User: The site I'm looking at poses a mixed chemical problem. Helices offer a greasy patch of aromatic and aliphatic side chains, but arginines and acids sit among them, and a partly acidic loop runs alongside. A binder must cover the grease without setting like charges against each other. The target is succinate dehydrogenase assembly factor 2 from Alphaproteobacteria, and the binder is an antibody Fv.

Target: MAEDLSRVQRLKYRAWRRGMRECDLVLGAFADVRLVGMSDAELDAFEALMEAPDDQLWTWILGTVEPDPEFAGPMLDQVIAFGREDLS
Starting binder, VH then VL: VH: EVQLVESGGGLVQPGGSLRLSCAASGFTSHLTKTHWVRQAPGKGLEWVASIRRYPVEISYADSVKGRFTISADTSKNTAYLQMNSLRAEDTAVYYCARGNFETPDFGTMAYWGQGTLVTVSS VL: DIQMTQSPSSLSASVGDRVTITCRASQSNDDYLAWYQQKPGKAPKLLIYSASTLQSGVPSRFSGSRSGTDFTLTISSLQPEDFATYYCQQDDDDTFTFGQGTKVEIK

Modelled complex:
Amino acid sequence: MAEDLSRVQRLKYRAWRRGMRECDLVLGAFADVRLVGMSDAELDAFEALMEAPDDQLWTWILGTVEPDPEFAGPMLDQVIAFGREDLS
Amino acid sequence: EVQLVESGGGLVQPGGSLRLSCAASGFTSHLTKTHWVRQAPGKGLEWVASIRRYPVEISYADSVKGRFTISADTSKNTAYLQMNSLRAEDTAVYYCARGNFETPDFGTMAYWGQGTLVTVSS
Amino acid sequence: DIQMTQSPSSLSASVGDRVTITCRASQSNDDYLAWYQQKPGKAPKLLIYSASTLQSGVPSRFSGSRSGTDFTLTISSLQPEDFATYYCQQDDDDTFTFGQGTKVEIK
């Protein structure tokens, strides 16, 4: 068991407080729902994704600009899918 | 494409109650807000209430706080406006509107229904 | 609580004229502003969001701009179908205040 509740709580806090309303909402809501089930490697990937600048990240989430290869990958793909899905 | 259909309008006496429904069809993101916006005859637009399903956020205009309740039923893709203690000044066409994920704030009213008329008179 | 003061309340103009409508927010912020068009008996239609971004399918003669707390909708060459009432709307995340509206009449 590699879950660190303190780490998960810190990442949730960071995700909600990026400063751009759209990014806060997508990343914060994603973190609330998904982080607790992640492996350490997945948490590393999420933490790395959070280094992306908000204005660029938002263009990737919208799909208007191709993601920077540094941030492209399964974690970004999951965030994009989460923002577009209907949680019933 | 997203389509919104309001229902539940009608004639009601002051002090009465009505429940409006806004049925959505087509793909919508859980992050977008659903709004109720009203327009009294010959008057401008007035925002009434908003809801986001997750994370849950509900807000009301001051003119309706304590009397109106917005809610949503995710299994039916439907939002509701419960209107209690109705007054003559609540007479209006009530529109539902929905945000679009492709707008940056998720709350910009990109989709609108046809409106349903509520008349409050004795 | 942000108040929106929209001006003018009405105007008359000829086809081909440049028309300008202004909304002033009661305080400076980075919140989003949208412009809507409404024709009699119809639901409003989104024209512009984020102060200056044109909604898909809206003619390019419409544009929006911001200077501080002043927001402007411009119709560069008024067409007969532009006879309508226009509203600005501030999105303050938990309140969605509309301006009073501007009725545009064709001379």

How should I read changes to it?

Expert: Take each variant against the reference, the leading design at that point; its swaps join the reference only if it is predicted to be better. Structures and binding outcomes here are all computed, and no laboratory affinity measurement backs them. Numbering simply counts along each chain as shown, not by an antibody scheme.

User: Start in CDR-H3, with VH aspartate 105 to valine. Asp105 makes a backbone hydrogen bond to the target's Glu22. What happens?

Expert: The variant is more likely to bind, by the model, and valine enters the reference. Val105 only grazes Glu22, while neighbouring VH Pro104 gains contact with target Trp58. The likely reason is charge: an acid beside Glu22 invites repulsion, and valine removes it.

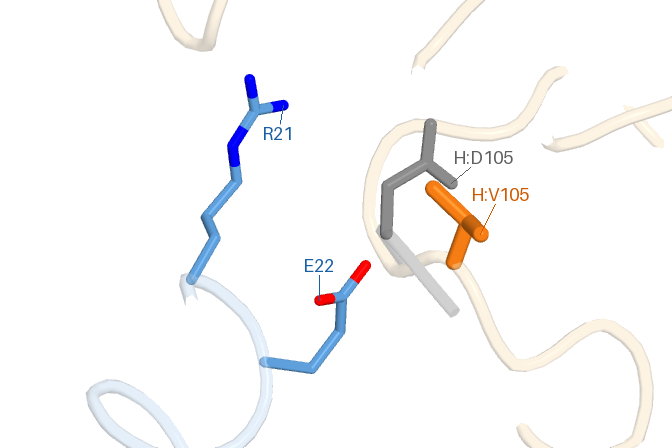
VH aspartate 105 to valine, with the old side chain gray, the new one orange, and target Arg21 and Glu22 blue. These views use one predicted model apiece and draw its polar contacts as dashes; the text follows the consensus of the predictions, so the two can differ.

User: Next door, two VH swaps together: phenylalanine 106 to leucine and glycine 107 to serine. Phe106 covers target Glu22, Leu25, Val26 and Trp58; Gly107 touches nothing.

Expert: Predicted affinity rises, so both swaps are carried forward. Leu106 gives up Leu25 and Val26 but keeps Glu22 and Trp58, and its backbone now hydrogen-bonds to Glu22. Ser107 hydrogen-bonds to target Arg21, a polar partner that glycine, with no side chain, could not offer. The two swaps' shares can't be separated.

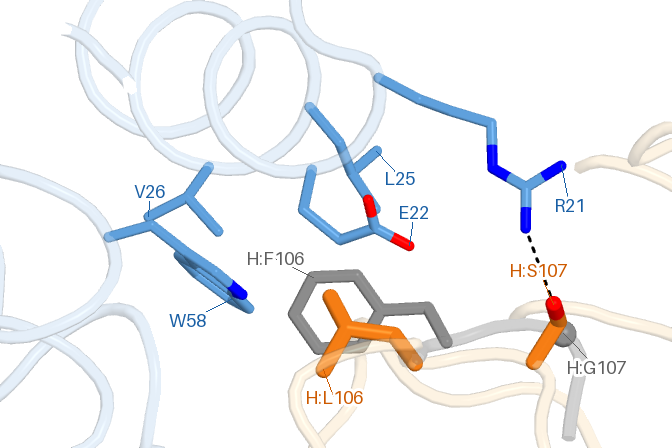
VH phenylalanine 106 to leucine and glycine 107 to serine, with target Arg21, Glu22, Leu25, Val26 and Trp58.

User: Now CDR-H2 and the light chain: VH tyrosine 54 to tryptophan with VL aspartate 92 to glutamate. Tyr54 lies against target Ala29, Val33 and Leu87, and Asp92 only brushes Arg21.

Expert: This one comes out behind in the prediction, and the reference stays put. Trp54 holds Ala29 and Val33 but trades Leu87 for Phe82, and Glu92 reaches nothing. VH Phe27 also loses target Arg84, and VL Asp93 loses Arg21. Tryptophan's extra bulk may fit less well here, though the pairing leaves that open.

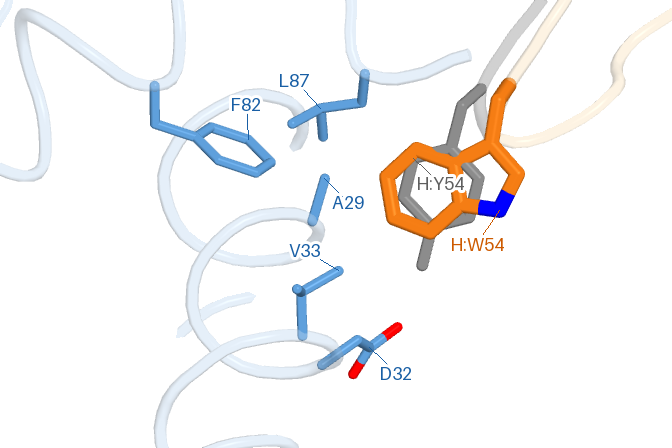
VH tyrosine 54 to tryptophan, with target Ala29, Asp32, Val33, Phe82 and Leu87.

User: What about VH threonine 103 to arginine? Thr103 has only a marginal contact with target Leu62.

Expert: The swap is predicted to be neutral, and it is not adopted. Arg103 does form a salt bridge with Glu22, as opposite charges should. Yet VH Pro104 loses its backbone hydrogen bond to Trp58 and its contact with Leu62, and VH Thr74 loses Ser88. Those losses may offset the new ion pair.

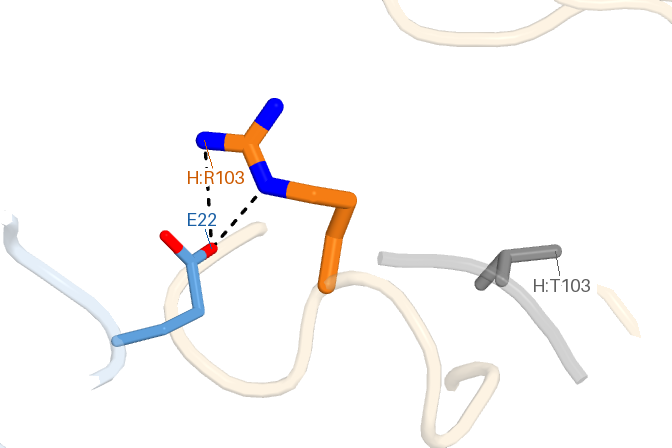
VH threonine 103 to arginine, with the old binder laid onto the new pose and target Glu22 drawn.

User: Then VH histidine 30 to leucine plus valine 105 to glycine. His30, in CDR-H1, touches target Phe82, Glu85 and Leu87 and shares a backbone-to-backbone hydrogen bond with Glu85. Val105 just skims Arg21 and Glu22.

Expert: The pair is expected to hurt, so neither is kept. Leu30 retains only a glancing touch on Glu85, and VH Arg53 loses its salt bridge with Asp86. Gly105 does gain a backbone hydrogen bond to Glu22. A nonpolar leucine probably suits the acidic loop less than histidine, but glycine could share the blame.

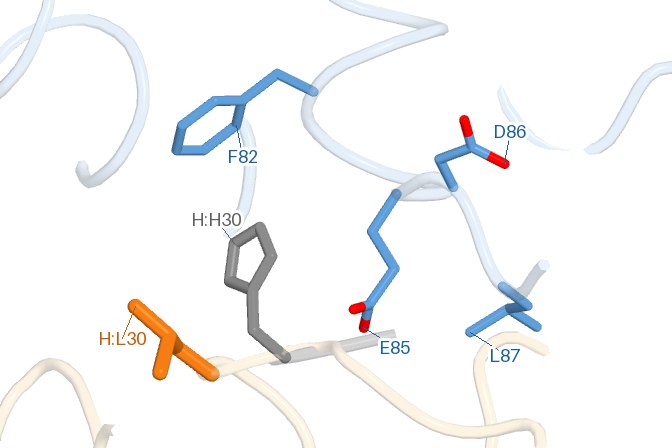
VH histidine 30 to leucine, with target Phe82, Glu85, Asp86 and Leu87.

User: Try VH phenylalanine 27 to leucine with arginine 52 to serine. Phe27 rests on target Arg84, and Arg52 lies along Leu25.

Expert: Predicted affinity falls sharply, and the reference is unchanged. Neither new side chain touches the target. VL Asp93 gains a salt bridge with Arg21, and VH Tyr54 a hydrogen bond to Asp32, without rescuing the variant. Both replacements are smaller, so lost reach is a plausible cause; which loss matters more is unresolved.

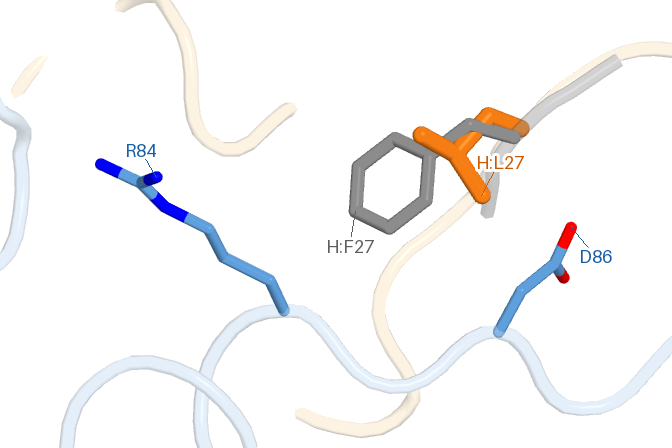
VH phenylalanine 27 to leucine, with target Arg84 and Asp86.

User: Position 27 again, in other company: VH phenylalanine 27 to glutamine and proline 104 to tyrosine. Phe27 still meets Arg84. Pro104 makes a backbone hydrogen bond to Trp58 and touches Leu62.

Expert: The model sees little difference, and neither swap is taken up. Gln27 loses Arg84. Tyr104 keeps the backbone bond and Leu62, and adds side-chain contact with Trp58. Tyrosine's larger aromatic surface may compensate for the contact lost at 27.

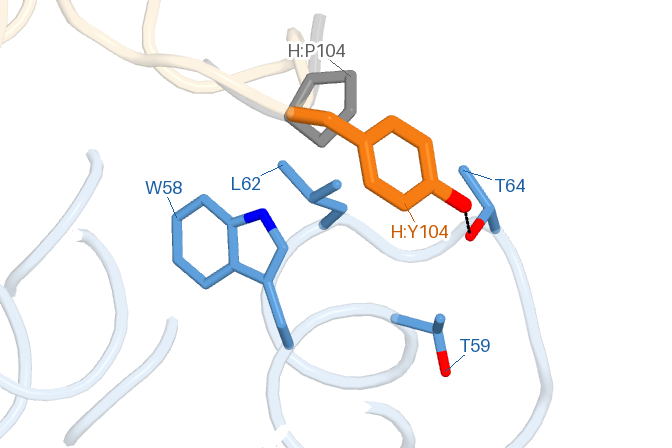
VH proline 104 to tyrosine, with target Trp58, Thr59, Leu62 and Thr64.

User: How about VH leucine 106 to isoleucine and VL aspartate 93 to glycine? Leu106 touches Glu22 and Trp58 and has its backbone bond to Glu22; Asp93 sits against Arg21.

Expert: It is less likely to bind, by the model, so the reference keeps leucine and aspartate. Ile106 merely grazes Glu22, losing Trp58 and the backbone bond, and Gly93 hardly meets Arg21. Glycine also removes a negative charge near that arginine, a probable cost, but the swaps' effects remain entangled.

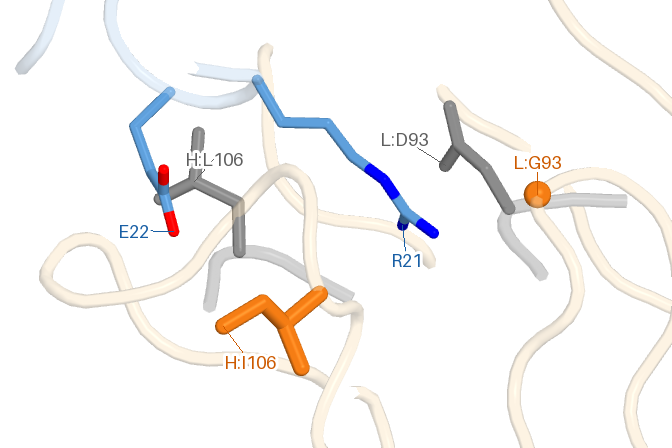
VH leucine 106 to isoleucine and VL aspartate 93 to glycine, with the old binder laid onto the new pose and target Arg21 and Glu22 drawn.

User: And VH valine 105 to leucine with VL aspartate 92 to tyrosine? Both old residues make only slight contact: Val105 with Arg21 and Glu22, Asp92 with Arg21.

Expert: Together they are predicted to be strongly deleterious, and both are dropped. Leu105 makes fuller contact with Glu22, while Tyr92 still only skims Arg21. Elsewhere, VH Phe27 loses Arg84, Pro104 loses Leu62 and VL Asp93 loses Arg21, yet VH Leu106 gains Leu25 and Tyr54 gains Phe82. Such a mixed exchange doesn't explain so large a drop.

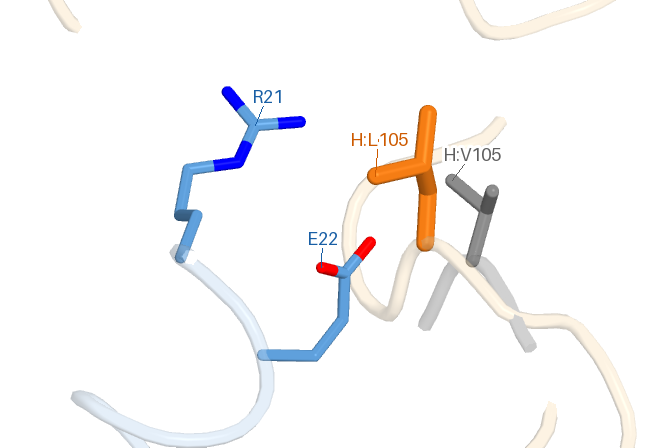
VH valine 105 to leucine, with target Arg21 and Glu22.

User: A single swap, then: VH leucine 106 to glutamate, replacing the side chain that meets Glu22 and Trp58.

Expert: The variant falls far behind in the prediction, and leucine stays. Glu106 contacts nothing on the target. Pro104 loses its backbone bond to Trp58, and Ser107 its hydrogen bond to Arg21. A charged side chain is a poor stand-in for a greasy one against tryptophan, and the acid would probably be repelled by Glu22.

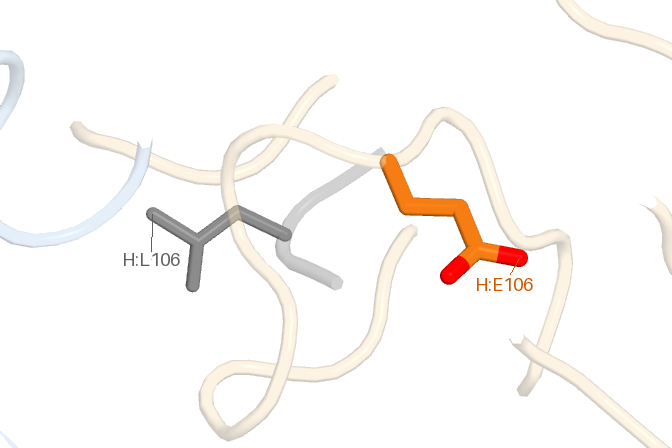
VH leucine 106 to glutamate, with the old binder laid onto the new pose and no target residue close enough to be drawn.

User: VH threonine 32 to valine? Thr32 is in CDR-H1 but has no contact with the target.

Expert: Predicted affinity barely moves, and the swap isn't adopted. Val32 has no contact either, though VL Asp91 gains a backbone hydrogen bond to Arg21. A side chain that doesn't meet the target plausibly has little to change.

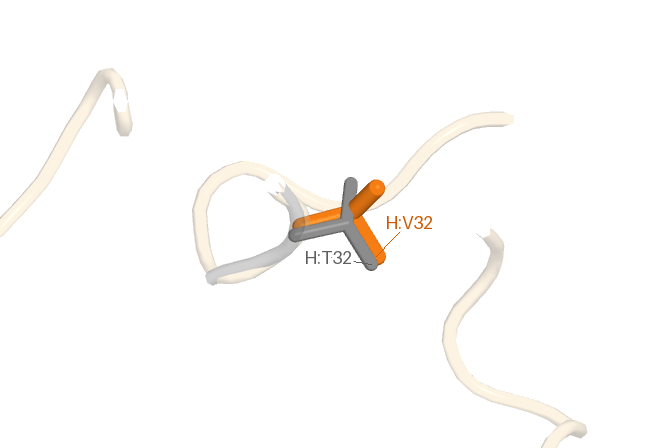
VH threonine 32 to valine, with no target residue close enough to be drawn.

User: Back to 106, with a light-chain partner: VH leucine 106 to methionine and VL tyrosine 32 to methionine. Leu106 has the contacts described before, and Tyr32, in CDR-L1, lies against Arg21.

Expert: The double swap is expected to hurt, and the reference holds. Met106 touches Glu22, Leu25 and Trp58 but loses the backbone bond; Met32 touches nothing. VH Tyr54 leaves Val33 and Leu87 for Asp32. Losing tyrosine's aromatic ring beside an arginine is a likely cost, though 106 may contribute.

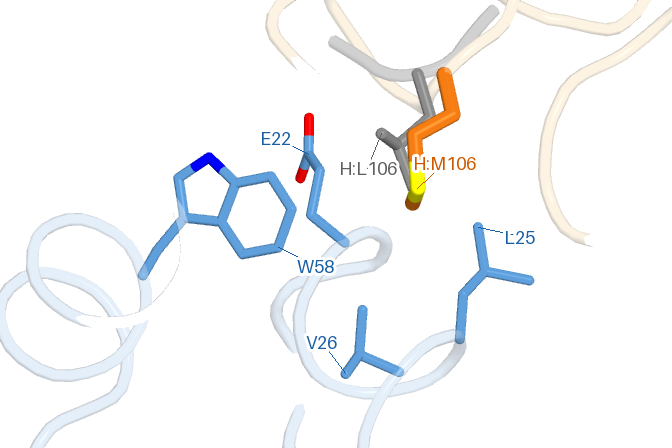
VH leucine 106 to methionine, with target Glu22, Leu25, Val26 and Trp58.

User: Consider VH histidine 30 to tyrosine with valine 105 to glutamate. His30 contacts Phe82, Glu85 and Leu87, with its backbone pairing to Glu85, and Val105 skims Arg21 and Glu22.

Expert: Predicted affinity falls, so neither is retained. Tyr30 keeps every histidine contact and adds a hydrogen bond to Glu85. Glu105 only grazes Glu22, and Ser107 loses Arg21. Suspicion falls on the acid placed near Glu22, where like charges repel, but the pair can't prove it.

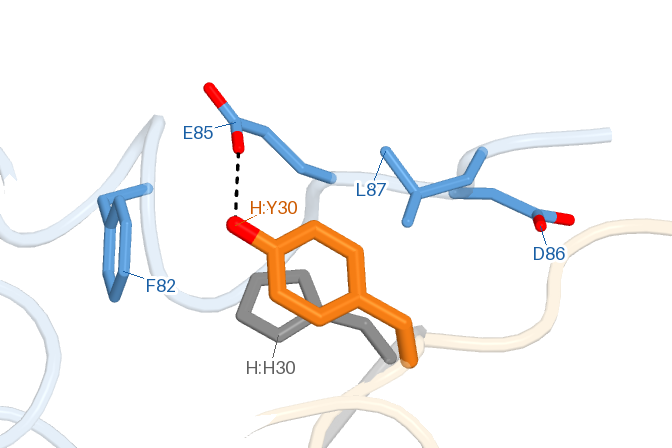
VH histidine 30 to tyrosine, with target Phe82, Glu85, Asp86 and Leu87.

User: Position 103 once more: VH threonine 103 to leucine, alongside VL aspartate 94 to asparagine. Thr103 just reaches Leu62; Asp94 touches nothing.

Expert: This variant comes out ahead in the prediction, and both swaps join the reference. Leu103 still just reaches Leu62, and Asn94 makes no contact. VH Leu31 gains Phe82 and VL Asp91 a backbone hydrogen bond to Arg21, but His30 loses its backbone pairing with Glu85 and Arg53 its salt bridge with Asp86. These contacts don't clearly account for the gain.

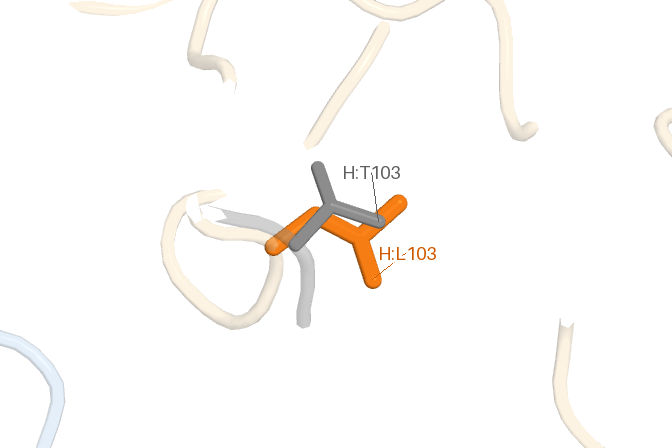
VH threonine 103 to leucine, with no target residue close enough to be drawn.

User: On that updated reference, VH serine 29 to phenylalanine and VL aspartate 93 to tyrosine. Ser29's side chain hydrogen-bonds to the backbone of Gly83, and Asp93 lies against Arg21.

Expert: Binding is predicted to be much weaker, and both swaps are rejected. Phe29 only grazes Arg84, and Tyr93 still covers Arg21. VH Phe27 loses Arg84, and Tyr54 loses Leu87. Phenylalanine cannot replace serine's side-chain hydrogen bond, and tyrosine lacks aspartate's charge; either could matter.

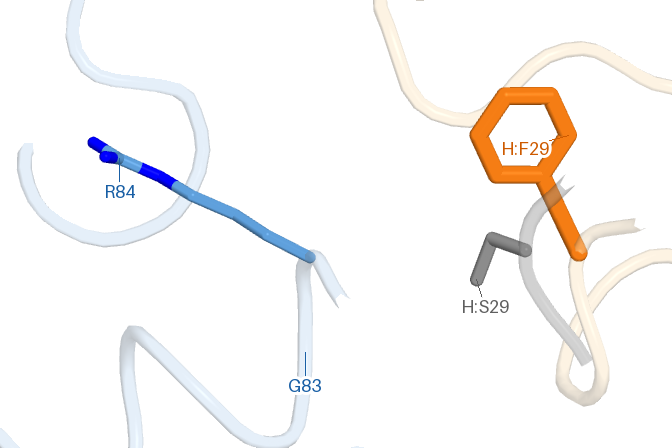
VH serine 29 to phenylalanine, with target Gly83 and Arg84.

User: Is leucine particular at 103? Take VH leucine 103 to valine, giving up that slight contact with Leu62.

Expert: Valine is predicted to be deleterious, so leucine remains. Val103 doesn't touch the target, and VH Leu31 loses Phe82, although Arg53 regains its salt bridge with Asp86 and Phe101 gains Leu62. Valine's shorter side chain probably reaches less well.

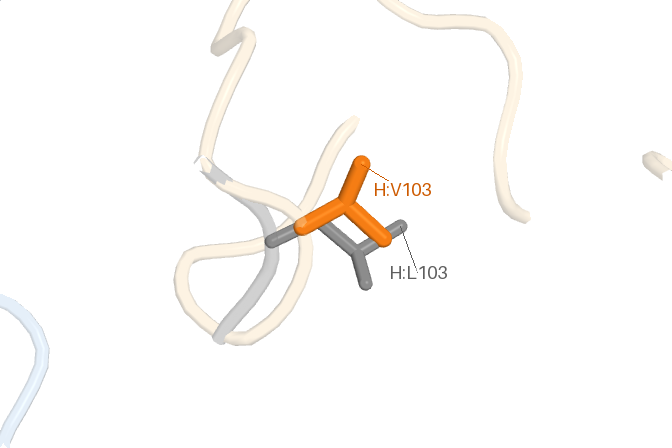
VH leucine 103 to valine, with no target residue close enough to be drawn.

User: Two larger aromatics in CDR-H3: VH valine 105 to tyrosine and leucine 106 to phenylalanine. Val105 skims Arg21 and Glu22, and Leu106 covers Glu22 and Trp58.

Expert: Despite the added size, the variant is far less likely to bind, by the model, and the reference is kept. Tyr105 covers Arg21 and Glu22 and gains a backbone bond to Glu22; Phe106 covers Glu22, Leu25, Val26 and Trp58. But VH Arg52 now sits near the target's Arg21, and His30 and Leu31 lose contacts with Phe82. That like-charge approach may be part of the cost.

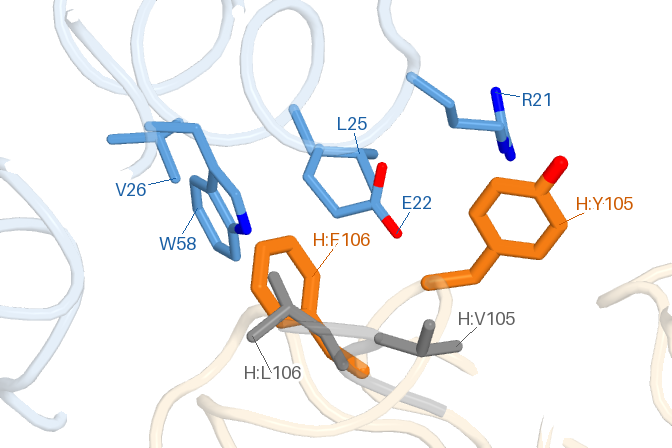
VH valine 105 to tyrosine and leucine 106 to phenylalanine, with target Arg21, Glu22, Leu25, Val26 and Trp58.

User: And VL tyrosine 32 to leucine, alone? Tyr32 contacts Arg21 and hydrogen-bonds to Glu22.

Expert: Predicted affinity drops steeply, and tyrosine stays. Leu32 only skims Arg21, and VL Asp91 loses its backbone bond there, even as Asp93 gains a salt bridge with the same arginine. Leucine has neither the hydroxyl nor the aromatic ring, which probably explains much of the loss.

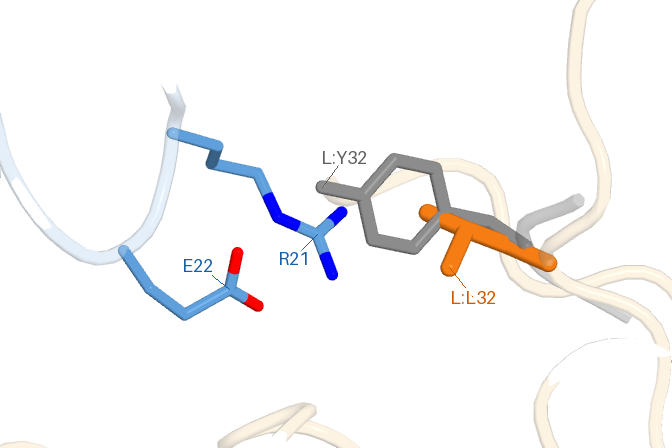
VL tyrosine 32 to leucine, with target Arg21 and Glu22.

User: So which design leads overall?

Expert: The one carrying VH leucine 103, valine 105, leucine 106 and serine 107, plus VL asparagine 94. It is predicted to bind far better than the start.

Overall best binder, VH then VL: VH: EVQLVESGGGLVQPGGSLRLSCAASGFTSHLTKTHWVRQAPGKGLEWVASIRRYPVEISYADSVKGRFTISADTSKNTAYLQMNSLRAEDTAVYYCARGNFELPVLSTMAYWGQGTLVTVSS VL: DIQMTQSPSSLSASVGDRVTITCRASQSNDDYLAWYQQKPGKAPKLLIYSASTLQSGVPSRFSGSRSGTDFTLTISSLQPEDFATYYCQQDDDNTFTFGQGTKVEIK

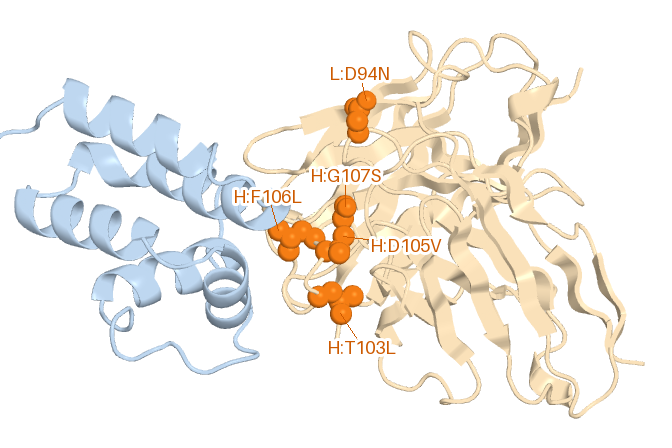
The whole final complex, target pale blue and binder pale orange, with side chains that differ from the start shown as orange spheres.

User: What does this target want from a binder?

Expert: The predictions favor a greasy heavy-chain core flanked by polar and acidic light-chain contacts. In VH, Phe101 and Leu106 meet the helical patch around Trp58, while Leu31, Tyr54 and Pro55 cover its other nonpolar residues. Position 106 favors leucine: glutamate alone is strongly disfavored, while isoleucine, methionine and a return to phenylalanine fell behind only in company. At 103, leucine beats valine directly.

Near Glu22, avoid acids. Valine at 105 beat aspartate on its own; glycine, leucine, tyrosine and glutamate there all did worse, but always with a second swap. Ser107 offers Arg21 a hydrogen bond, though its own benefit is unproven.

In VL, keep Tyr32, whose loss alone is costly, and favor acids at 91 and 93 facing Arg21; the evidence at 93 is paired, and 91 is untested. In CDR-H1, a small hydroxyl at 29 and a polar residue at 30 look sensible, again from paired swaps. Phe27 is less certain, since glutamine there was tolerated alongside tyrosine 104. Above all, extra contact isn't enough: the predictions penalize some bulkier variants that touch more of the target.